The binder covers a patch of helix, loop and strand on a rhodanese-like domain-containing protein from Ruminococcus, where exposed aromatic rings lie among charged side chains. The binder is an antibody Fv, numbered sequentially along each chain. All structures and outcomes here are computed predictions, untested by experiment.

Target sequence: MSELEMISAKMLDAYRKRNDTLLIDLRSAEEYFRYHIPGARHIDYEDTEALFGLPKNKEIILYCERGASSMARAKEMAKSGYNVKSMIGGIHAYRADASH

Starting design: VH: DVQLQESGPSLVKPSQTLSLTCSVTGDSILNGQWSWIRKFPGNRLEYMGYVYPDGGNIYNPSLKSRISITRDTSKNQYYLDLNSVTTEDTATYYCANQASEYWGQGTLVTVSA VL: DIVLTQSPATLSVTPGNSVSLSCRASQSVGRYLHWYQQKSHESPRLLIKYSRTRVSGIPSRFRGRGRGTRFRLSINSVETEDFGMYFCQQISVDPNTFGGGTKLEIK

Co-folded model of the target and the binder:
């Protein structure tokens, strides 16, 4: 059974570059198209049909602005058998990293 | 308010490289993805590609071997280089953010011998 | 590439009448479709973002609708300043693509 895992913003770049990983931005479309983590795909937080339609054979990494929304959705998806991680501190922490 | 301004030559000879600069004011280019779009004679628009703040890019496959979009975060500028141009590359070139909400005024580039 | 087909290519209208412009996508783009107006020698002007959201400062006579593959831009009671080219753009899939445009002209 898949379990929820958390990852740090510092580690995200290594994970997002893997071929077996889907990076999902849960923020609004306006926020996503203004700026998003390279390689991220947009699925609105409220679009649970799209989220639960993602493949279970991929590692799914969710992020939002500060991490709370992505953790909530990741918990639900992990209970449903998804291999899912939530990024601690969201895109705010990612952008605060000096390397970004 | 975000403002974008294209600059560069208005005339380029065939086989040369077309090089343009977009100067961005009112926000840091670190806060977005930045694109180039061109409009051909006859009103056809083509999205050429965009660059991320970290230097990664997404290019239109129709241009893949000829295009380079780069940026200089210290100057708050990003750039278009289009190699091996022909007269078919004659167009008005625009800089814009990725979602095409903010546009520069455009610059006409003519490719002619 | 996602092909956007705009129709009609040209639409002649008397000011005061209402019109509807069509944009059809070759595959679903969800709501990730923008509408632009472009007058001669000007940059495109964003009218409607994300299928339905009118940009601040755009008159309420402009209204967008649609989702998936079929989209429309309505202009109620066309004014003389509305004549020009109208483009749709999809931003769902890279490369982003534009429609071929509809020319709105005075009858």
């Amino acid at each position: 059974m898949s379990e929820l895992e958390m990852i740090s913003a510092k580690m995200l770049d290594a994970y997002r570059k893997r071929n077996d990983t889907l990076l999902i931005d849960l923020r609004s479309a306006e926020e996503y198209f203004r700026y998003h983590i390279p390689g991220a795909r947009h699925i609105d937080y409220e679009d649970t049909e799209a989220l639960f339609g993602l493949p279970k054979n991929k590692e799914i990494i969710l992020y939002c602005e500060r991490g709370a929304s992505s953790m909530a959705r990741a918990k639900e998806m992990a209970k449903s058998g998804y291999n899912v991680k939530s990024m601690i501190g969201g895109i705010h922490a990612y952008r605060a990293d000096a390397s970004h | 308010d975000v403002q974008l301004q294209e600059s560069g030559p208005s005339l380029v000879k065939p086989s040369q490289t077309l090089s343009l600069t977009c100067s961005v004011t009112g926000d840091s280019i670190l806060n977005g993805q930045w694109s180039w779009i061109r409009k051909f004679p006859g009103n056809r628009l083509e999205y050429m590609g965009y660059v991320y703040p970290d230097g990664g890019n997404i290019y239109n496959p129709s241009l893949k071997s000829r295009i380079s979009i780069t940026r200089d975060t210290s100057k708050n500028q990003y750039y278009l280089d289009l190699n091996s141009v022909t007269t078919e590359d004659t167009a008005t070139y625009y800089c814009a953010n990725q979602a095409s909400e903010y546009w520069g005024q455009g610059t006409l580039v003519t490719v002619s011998a | 590439d996602i092909v956007l087909t705009q129709s009609p290519a040209t639409l002649s209208v008397t000011p005061g009448n209402s019109v509807s412009l069509s944009c059809r996508a070759s595959q679903s783009v969800g709501r990730y479709l923008h509408w632009y107006q472009q007058k001669s020698h000007e940059s495109p002007r964003l009218l409607i973002k994300y299928s339905r959201t009118r940009v601040s400062g755009i008159p309420s006579r402009f209204r967008g609708r649609g989702r998936g593959t079929r989209f429309r831009l309505s202009i109620n009671s066309v004014e003389t300043e509305d004549f020009g080219m109208y483009f749709c753009q999809q931003i769902s899939v890279d490369p982003n693509t534009f429609g071929g445009g509809t020319k709105l002209e005075i009858k």

What does light-chain Y32N do, given that this CDR-L1 tyrosine rests against target F33 and H42 and hydrogen-bonds to H42?

It is predicted to be severely damaging compared with the starting design, and no reliable pose emerges. Asparagine can form hydrogen bonds, but probably lacks the reach and broad face of the ring.

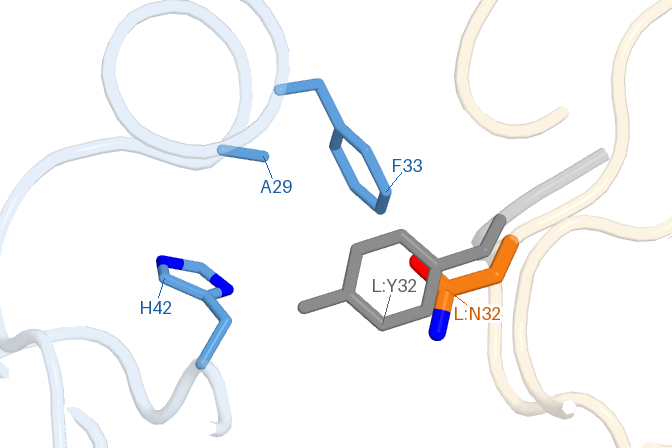
Light-chain Y32N is overlaid on the earlier pose, with the old side chain gray, the new one orange, and target A29, F33 and H42 blue. Each close-up shows one of several predicted models, with close polar atoms joined by dashes; the text counts only contacts that most of the models share.

How does heavy-chain D27Q + heavy-chain Q33L + light-chain Y50L fare? Heavy-chain D27 has no lasting contact, heavy-chain Q33 lies against target Y35 and hydrogen-bonds to the H36 backbone, and light-chain Y50 covers target A29 and F33.

The combination is predicted to be damaging, and its pose is uncertain. Leucine offers neither glutamine's hydrogen bond nor tyrosine's ring, so either loss could be responsible.

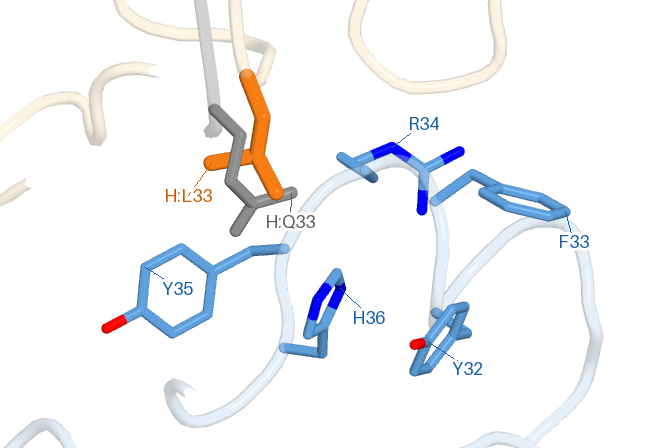
Heavy-chain Q33L is shown with target F33, R34, Y35 and H36.

What about light-chain K49H, at a framework lysine that forms a salt bridge with target E30?

A strongly damaging effect is predicted, with no dependable placement of the binder. Histidine is shorter and mostly uncharged at neutral pH, so it likely cannot maintain the charge pair.

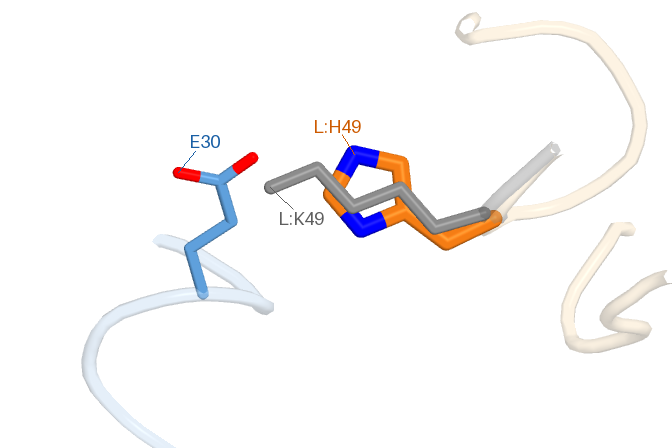
Light-chain K49H is overlaid on the earlier pose beside target E30.

What happens with light-chain Y32W, which enlarges the ring that meets target F33 and H42?

It is predicted to be highly damaging, leaving the pose unresolved. Since asparagine and tryptophan both fare poorly, the site seems to favor tyrosine's particular size together with its hydroxyl.

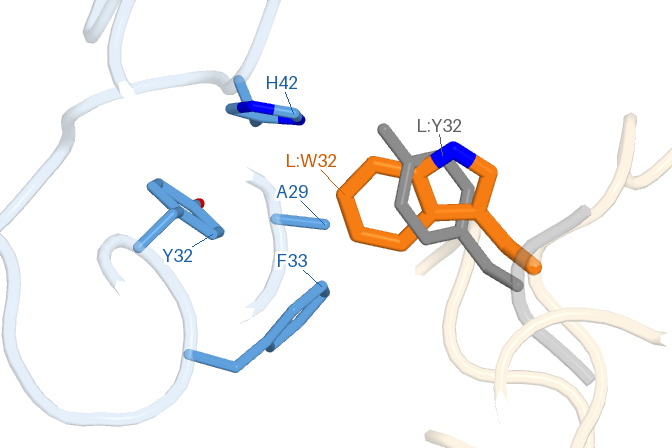
Light-chain Y32W is overlaid on the earlier pose near target A29, F33 and H42.

What comes of heavy-chain L30A + heavy-chain Q98G + light-chain I91L? Heavy-chain L30 grazes target Y35 and R95, while the other two residues press against target F33.

Together they are predicted to be severely damaging, so the starting design remains the best design so far. No trustworthy pose results. Glycine may remove packing and loosen CDR-H3, but this design cannot separate the three effects.

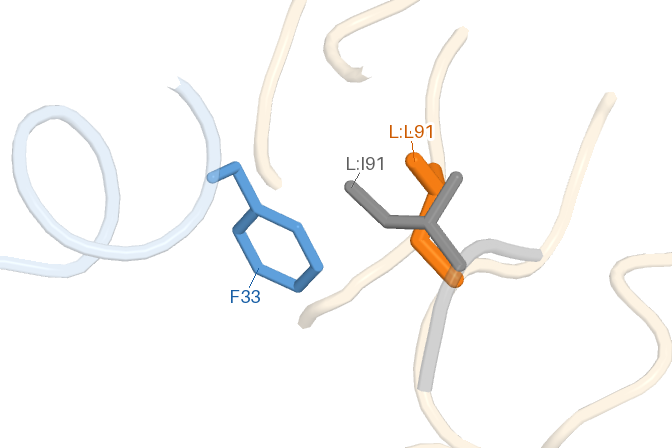
Light-chain I91L is overlaid on the earlier pose next to target F33.

And light-chain I91L alone, at the CDR-L3 isoleucine touching target F33?

This mutation is predicted to be advantageous and is carried forward. Leucine touches the same ring, so the contacts do not explain the gain, though its different branching may fit more comfortably. The previous design's damage therefore probably involves its heavy-chain mutations.

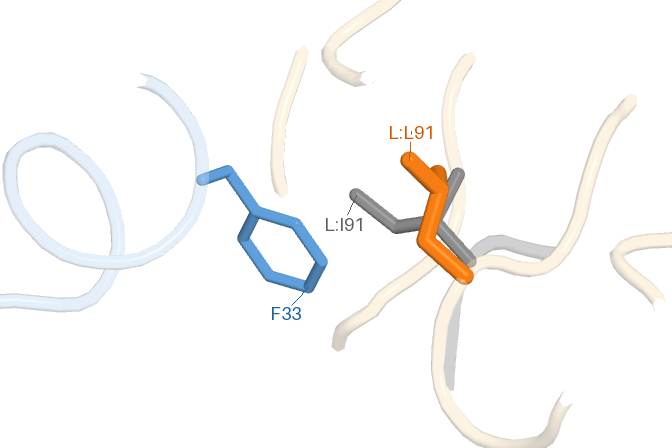
Light-chain I91L is shown with target F33.

What is the effect of heavy-chain G56E, at a CDR-H2 glycine with no persistent target contact?

The prediction is an advantageous change, and it joins the best design so far. The glutamate forms a salt bridge with target R16 and leans on target P38. Heavy-chain D54 already pairs with that arginine, whose broad charged group can plausibly serve both acids.

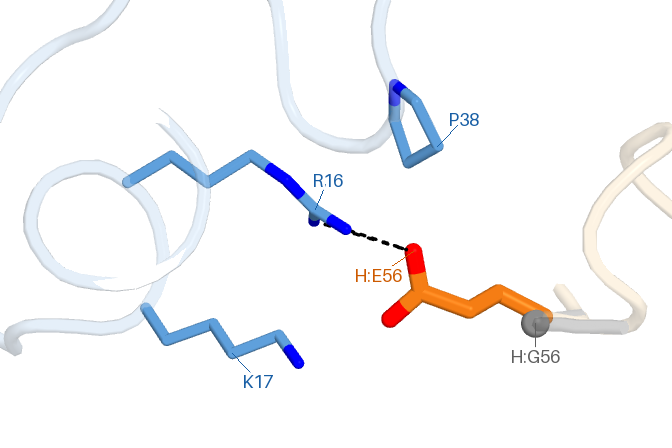
Heavy-chain G56E is shown with target R16, K17 and P38.

How does light-chain Y32N + L91I compare? It replaces the tyrosine against target F33 and H42 and returns the leucine against F33 to isoleucine.

The pair is predicted to be very damaging and yields no reliable pose. That agrees with the single mutations, which favor tyrosine and leucine here. The added heavy-chain salt bridge apparently cannot compensate.

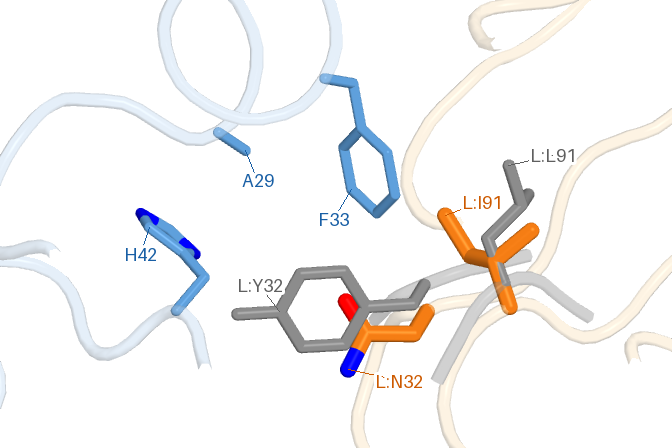
Light-chain Y32N + L91I is overlaid on the earlier pose with target A29, F33 and H42.

What about heavy-chain N31F + light-chain L91P, where the asparagine hydrogen-bonds to target R95 and the leucine meets target F33?

A severely damaging result is predicted, and the binder's placement is unclear. Phenylalanine cannot supply that hydrogen bond, while proline may bend CDR-L3 and cover less of the ring. Either or both could matter.

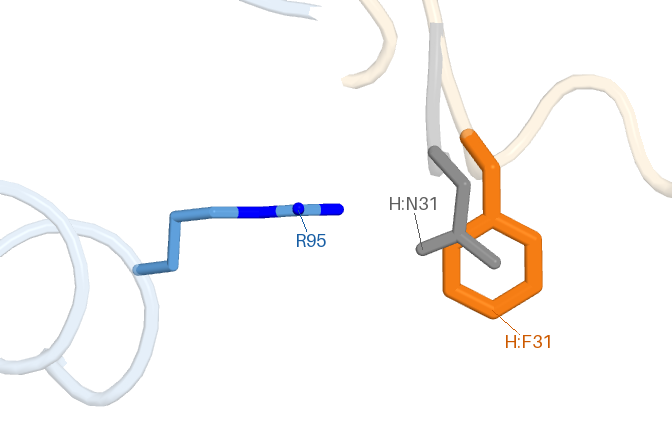
Heavy-chain N31F is shown with target R95.

What follows from light-chain G30K + V93P, at CDR-L1 and CDR-L3 positions that make no consistent contact?

This pair is predicted to be advantageous, and both mutations are kept. The lysine only brushes target H42, and the proline has no stable contact. Light-chain S92 now settles against target F33, while heavy-chain Q98 and A99 loosen from it. The contacts give no clear explanation, although replacing glycine and adding proline may steady the loops.

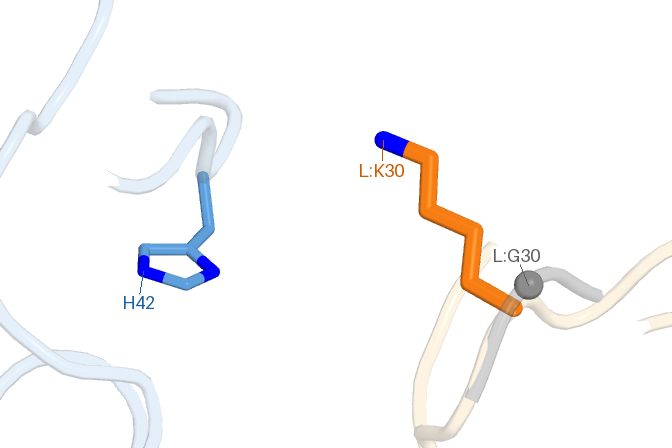
Light-chain G30K is shown with target H42.

How does heavy-chain L30I + P53Y + A99G turn out? The leucine skims target Y35 and R95, the proline sits against Y35, and the alanine lightly touches target F33.

The design is predicted to be damaging. The new tyrosine reaches target Y35, H36, Y94 and R95, and the glycine still just grazes F33. The backbones of heavy-chain I30 and Q33 gain hydrogen bonds to target R95 and R34, respectively. However, heavy-chain Y52 loses its hydrogen bond to target H36, and heavy-chain D54 trades its salt bridge with target R16 for contact with P38. Those polar losses may outweigh the gains.

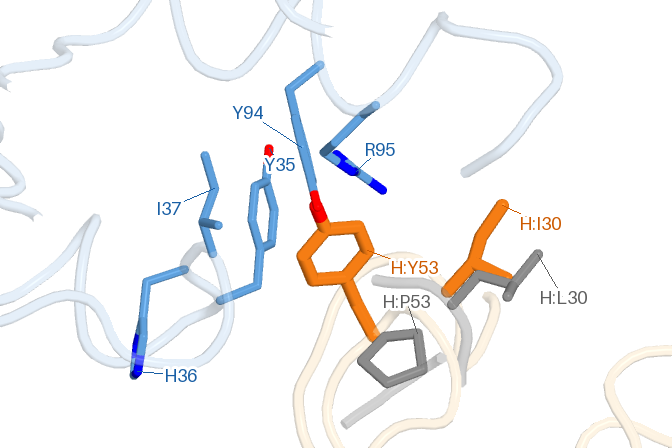
Heavy-chain P53Y and L30I are shown with target Y35, H36, Y94 and R95.

What does heavy-chain P53Y do by itself, replacing the proline against target Y35?

It too is predicted to be damaging, so proline stays. The tyrosine spreads over the same target residues, and heavy-chain Y52 and D54 lose the same bonds, showing that this mutation suffices for those losses. Proline probably shapes CDR-H2 so that its neighbors meet their partners, which extra contact area does not make up for.

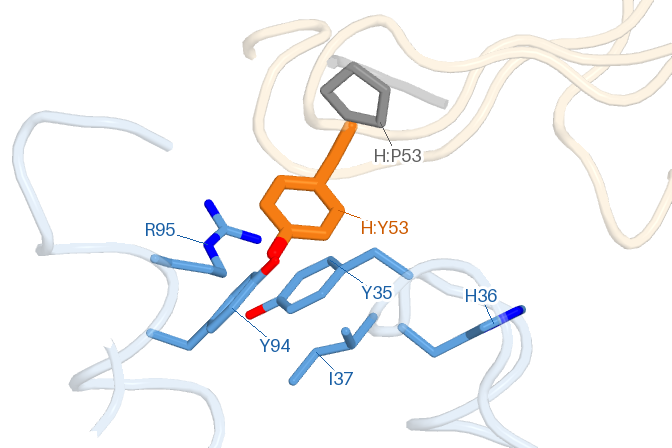
Heavy-chain P53Y is shown with target Y35, H36, Y94 and R95.

What results from heavy-chain G32S + Y52V + Q98M? The glycine grazes target R34 and Y35, the tyrosine lies on target H36 and P38 with a hydrogen bond to H36, and the glutamine skims target F33 and H36.

These are predicted to be strongly damaging together. Serine stays marginal, methionine rests on target F33, and heavy-chain Q33 gains a backbone hydrogen bond with target R34. Valine scarcely reaches target P38, and heavy-chain D54 and E56 both lose their salt bridges to target R16. Removing the tyrosine is the likeliest cause, though it is not isolated.

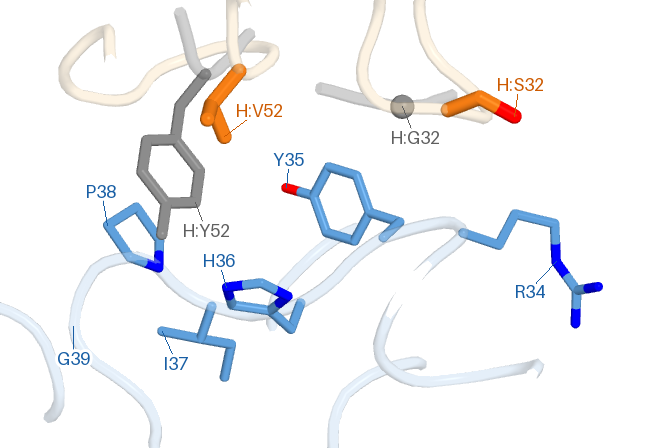
Heavy-chain Y52V and G32S are shown with target R34, Y35, H36 and P38.

And heavy-chain N31D + Y52G + P53K, which changes the partners of target R95, of H36 and P38, and of Y35, respectively?

The prediction is severely damaging, with no credible pose. Aspartate could in principle pair with the arginine, but removing both the ring and the proline probably disorders CDR-H2. The individual contributions remain unknown.

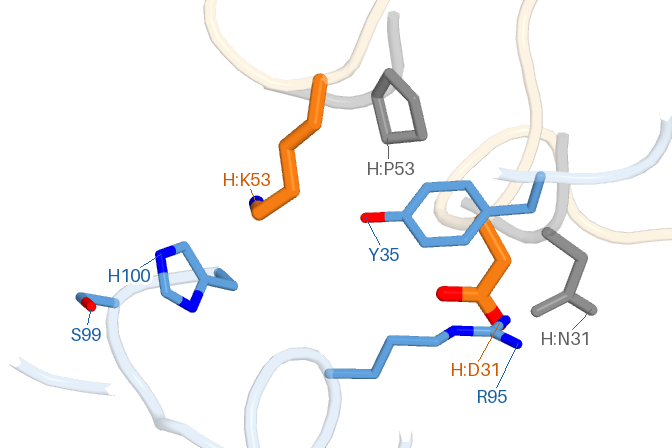
Heavy-chain P53K and N31D are overlaid on the earlier pose with target Y35, R95, S99 and H100.

What happens with heavy-chain Q33I + heavy-chain Q98L + light-chain R31Y? Heavy-chain Q33 meets target Y35 and hydrogen-bonds to the H36 backbone, heavy-chain Q98 brushes target F33 and H36, and light-chain R31 has no regular partner.

The set is predicted to be advantageous and is carried forward. Isoleucine gives up the hydrogen bond but nestles against target Y35 and H36. Leucine covers target F33, from which light-chain S92 withdraws. Tyrosine contacts target A29 and D44, hydrogen-bonding to the latter. Both nonpolar packing on the rings and a wider footprint may help, but no single mutation can take the credit.

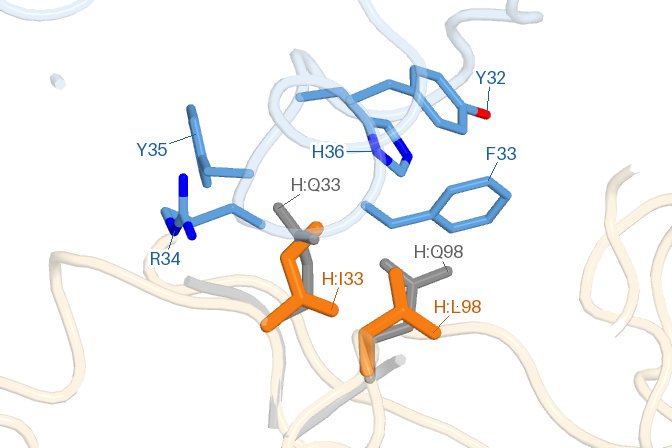
Heavy-chain Q33I and Q98L are shown with target F33, Y35 and H36.

Which design comes out best overall?

It carries heavy-chain Q33I + G56E + Q98L and light-chain G30K + R31Y + I91L + V93P, together predicted to be highly advantageous over the start. In its confidently modelled interface, light-chain K30 also forms a salt bridge with target D47, and the heavy-chain L30 backbone hydrogen-bonds to target R95.

Final design: VH: DVQLQESGPSLVKPSQTLSLTCSVTGDSILNGIWSWIRKFPGNRLEYMGYVYPDGENIYNPSLKSRISITRDTSKNQYYLDLNSVTTEDTATYYCANLASEYWGQGTLVTVSA VL: DIVLTQSPATLSVTPGNSVSLSCRASQSVKYYLHWYQQKSHESPRLLIKYSRTRVSGIPSRFRGRGRGTRFRLSINSVETEDFGMYFCQQLSPDPNTFGGGTKLEIK

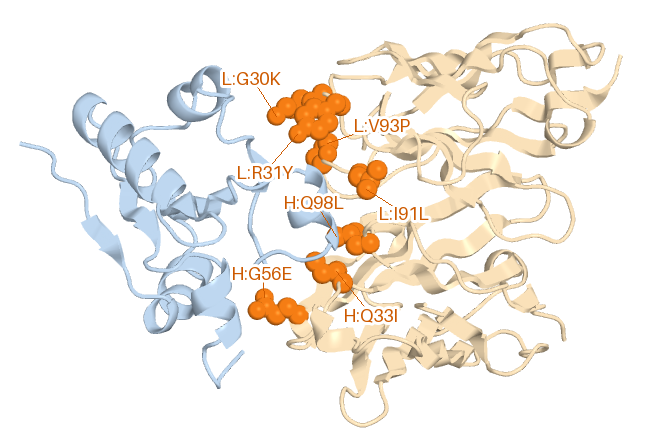
The whole final complex shows the target in pale blue and the binder in pale orange, with side chains that differ from the start as orange spheres.

What does this target want from a binder?

The predictions favor surrounding target F33 with leucines at light-chain 91 and heavy-chain 98 and tyrosines at light-chain 32 and 50. Along target Y35, H36 and P38, they favor heavy-chain I33, the hydrogen-bonding ring of Y52 and the rigid P53. The rim calls for complementary polar groups: heavy-chain D54 and E56 for target R16, heavy-chain N31 for target R95, and light-chain K49, Y31 and K30 for target E30, D44 and D47, respectively. Several of these preferences rest only on combined mutations.

The predictions argue most directly against asparagine or tryptophan at light-chain 32, histidine at light-chain 49 and tyrosine at heavy-chain 53. Less directly, they disfavor shrinking heavy-chain Y52, or gaining contact area at the expense of the hydrogen bond and salt bridges of CDR-H2.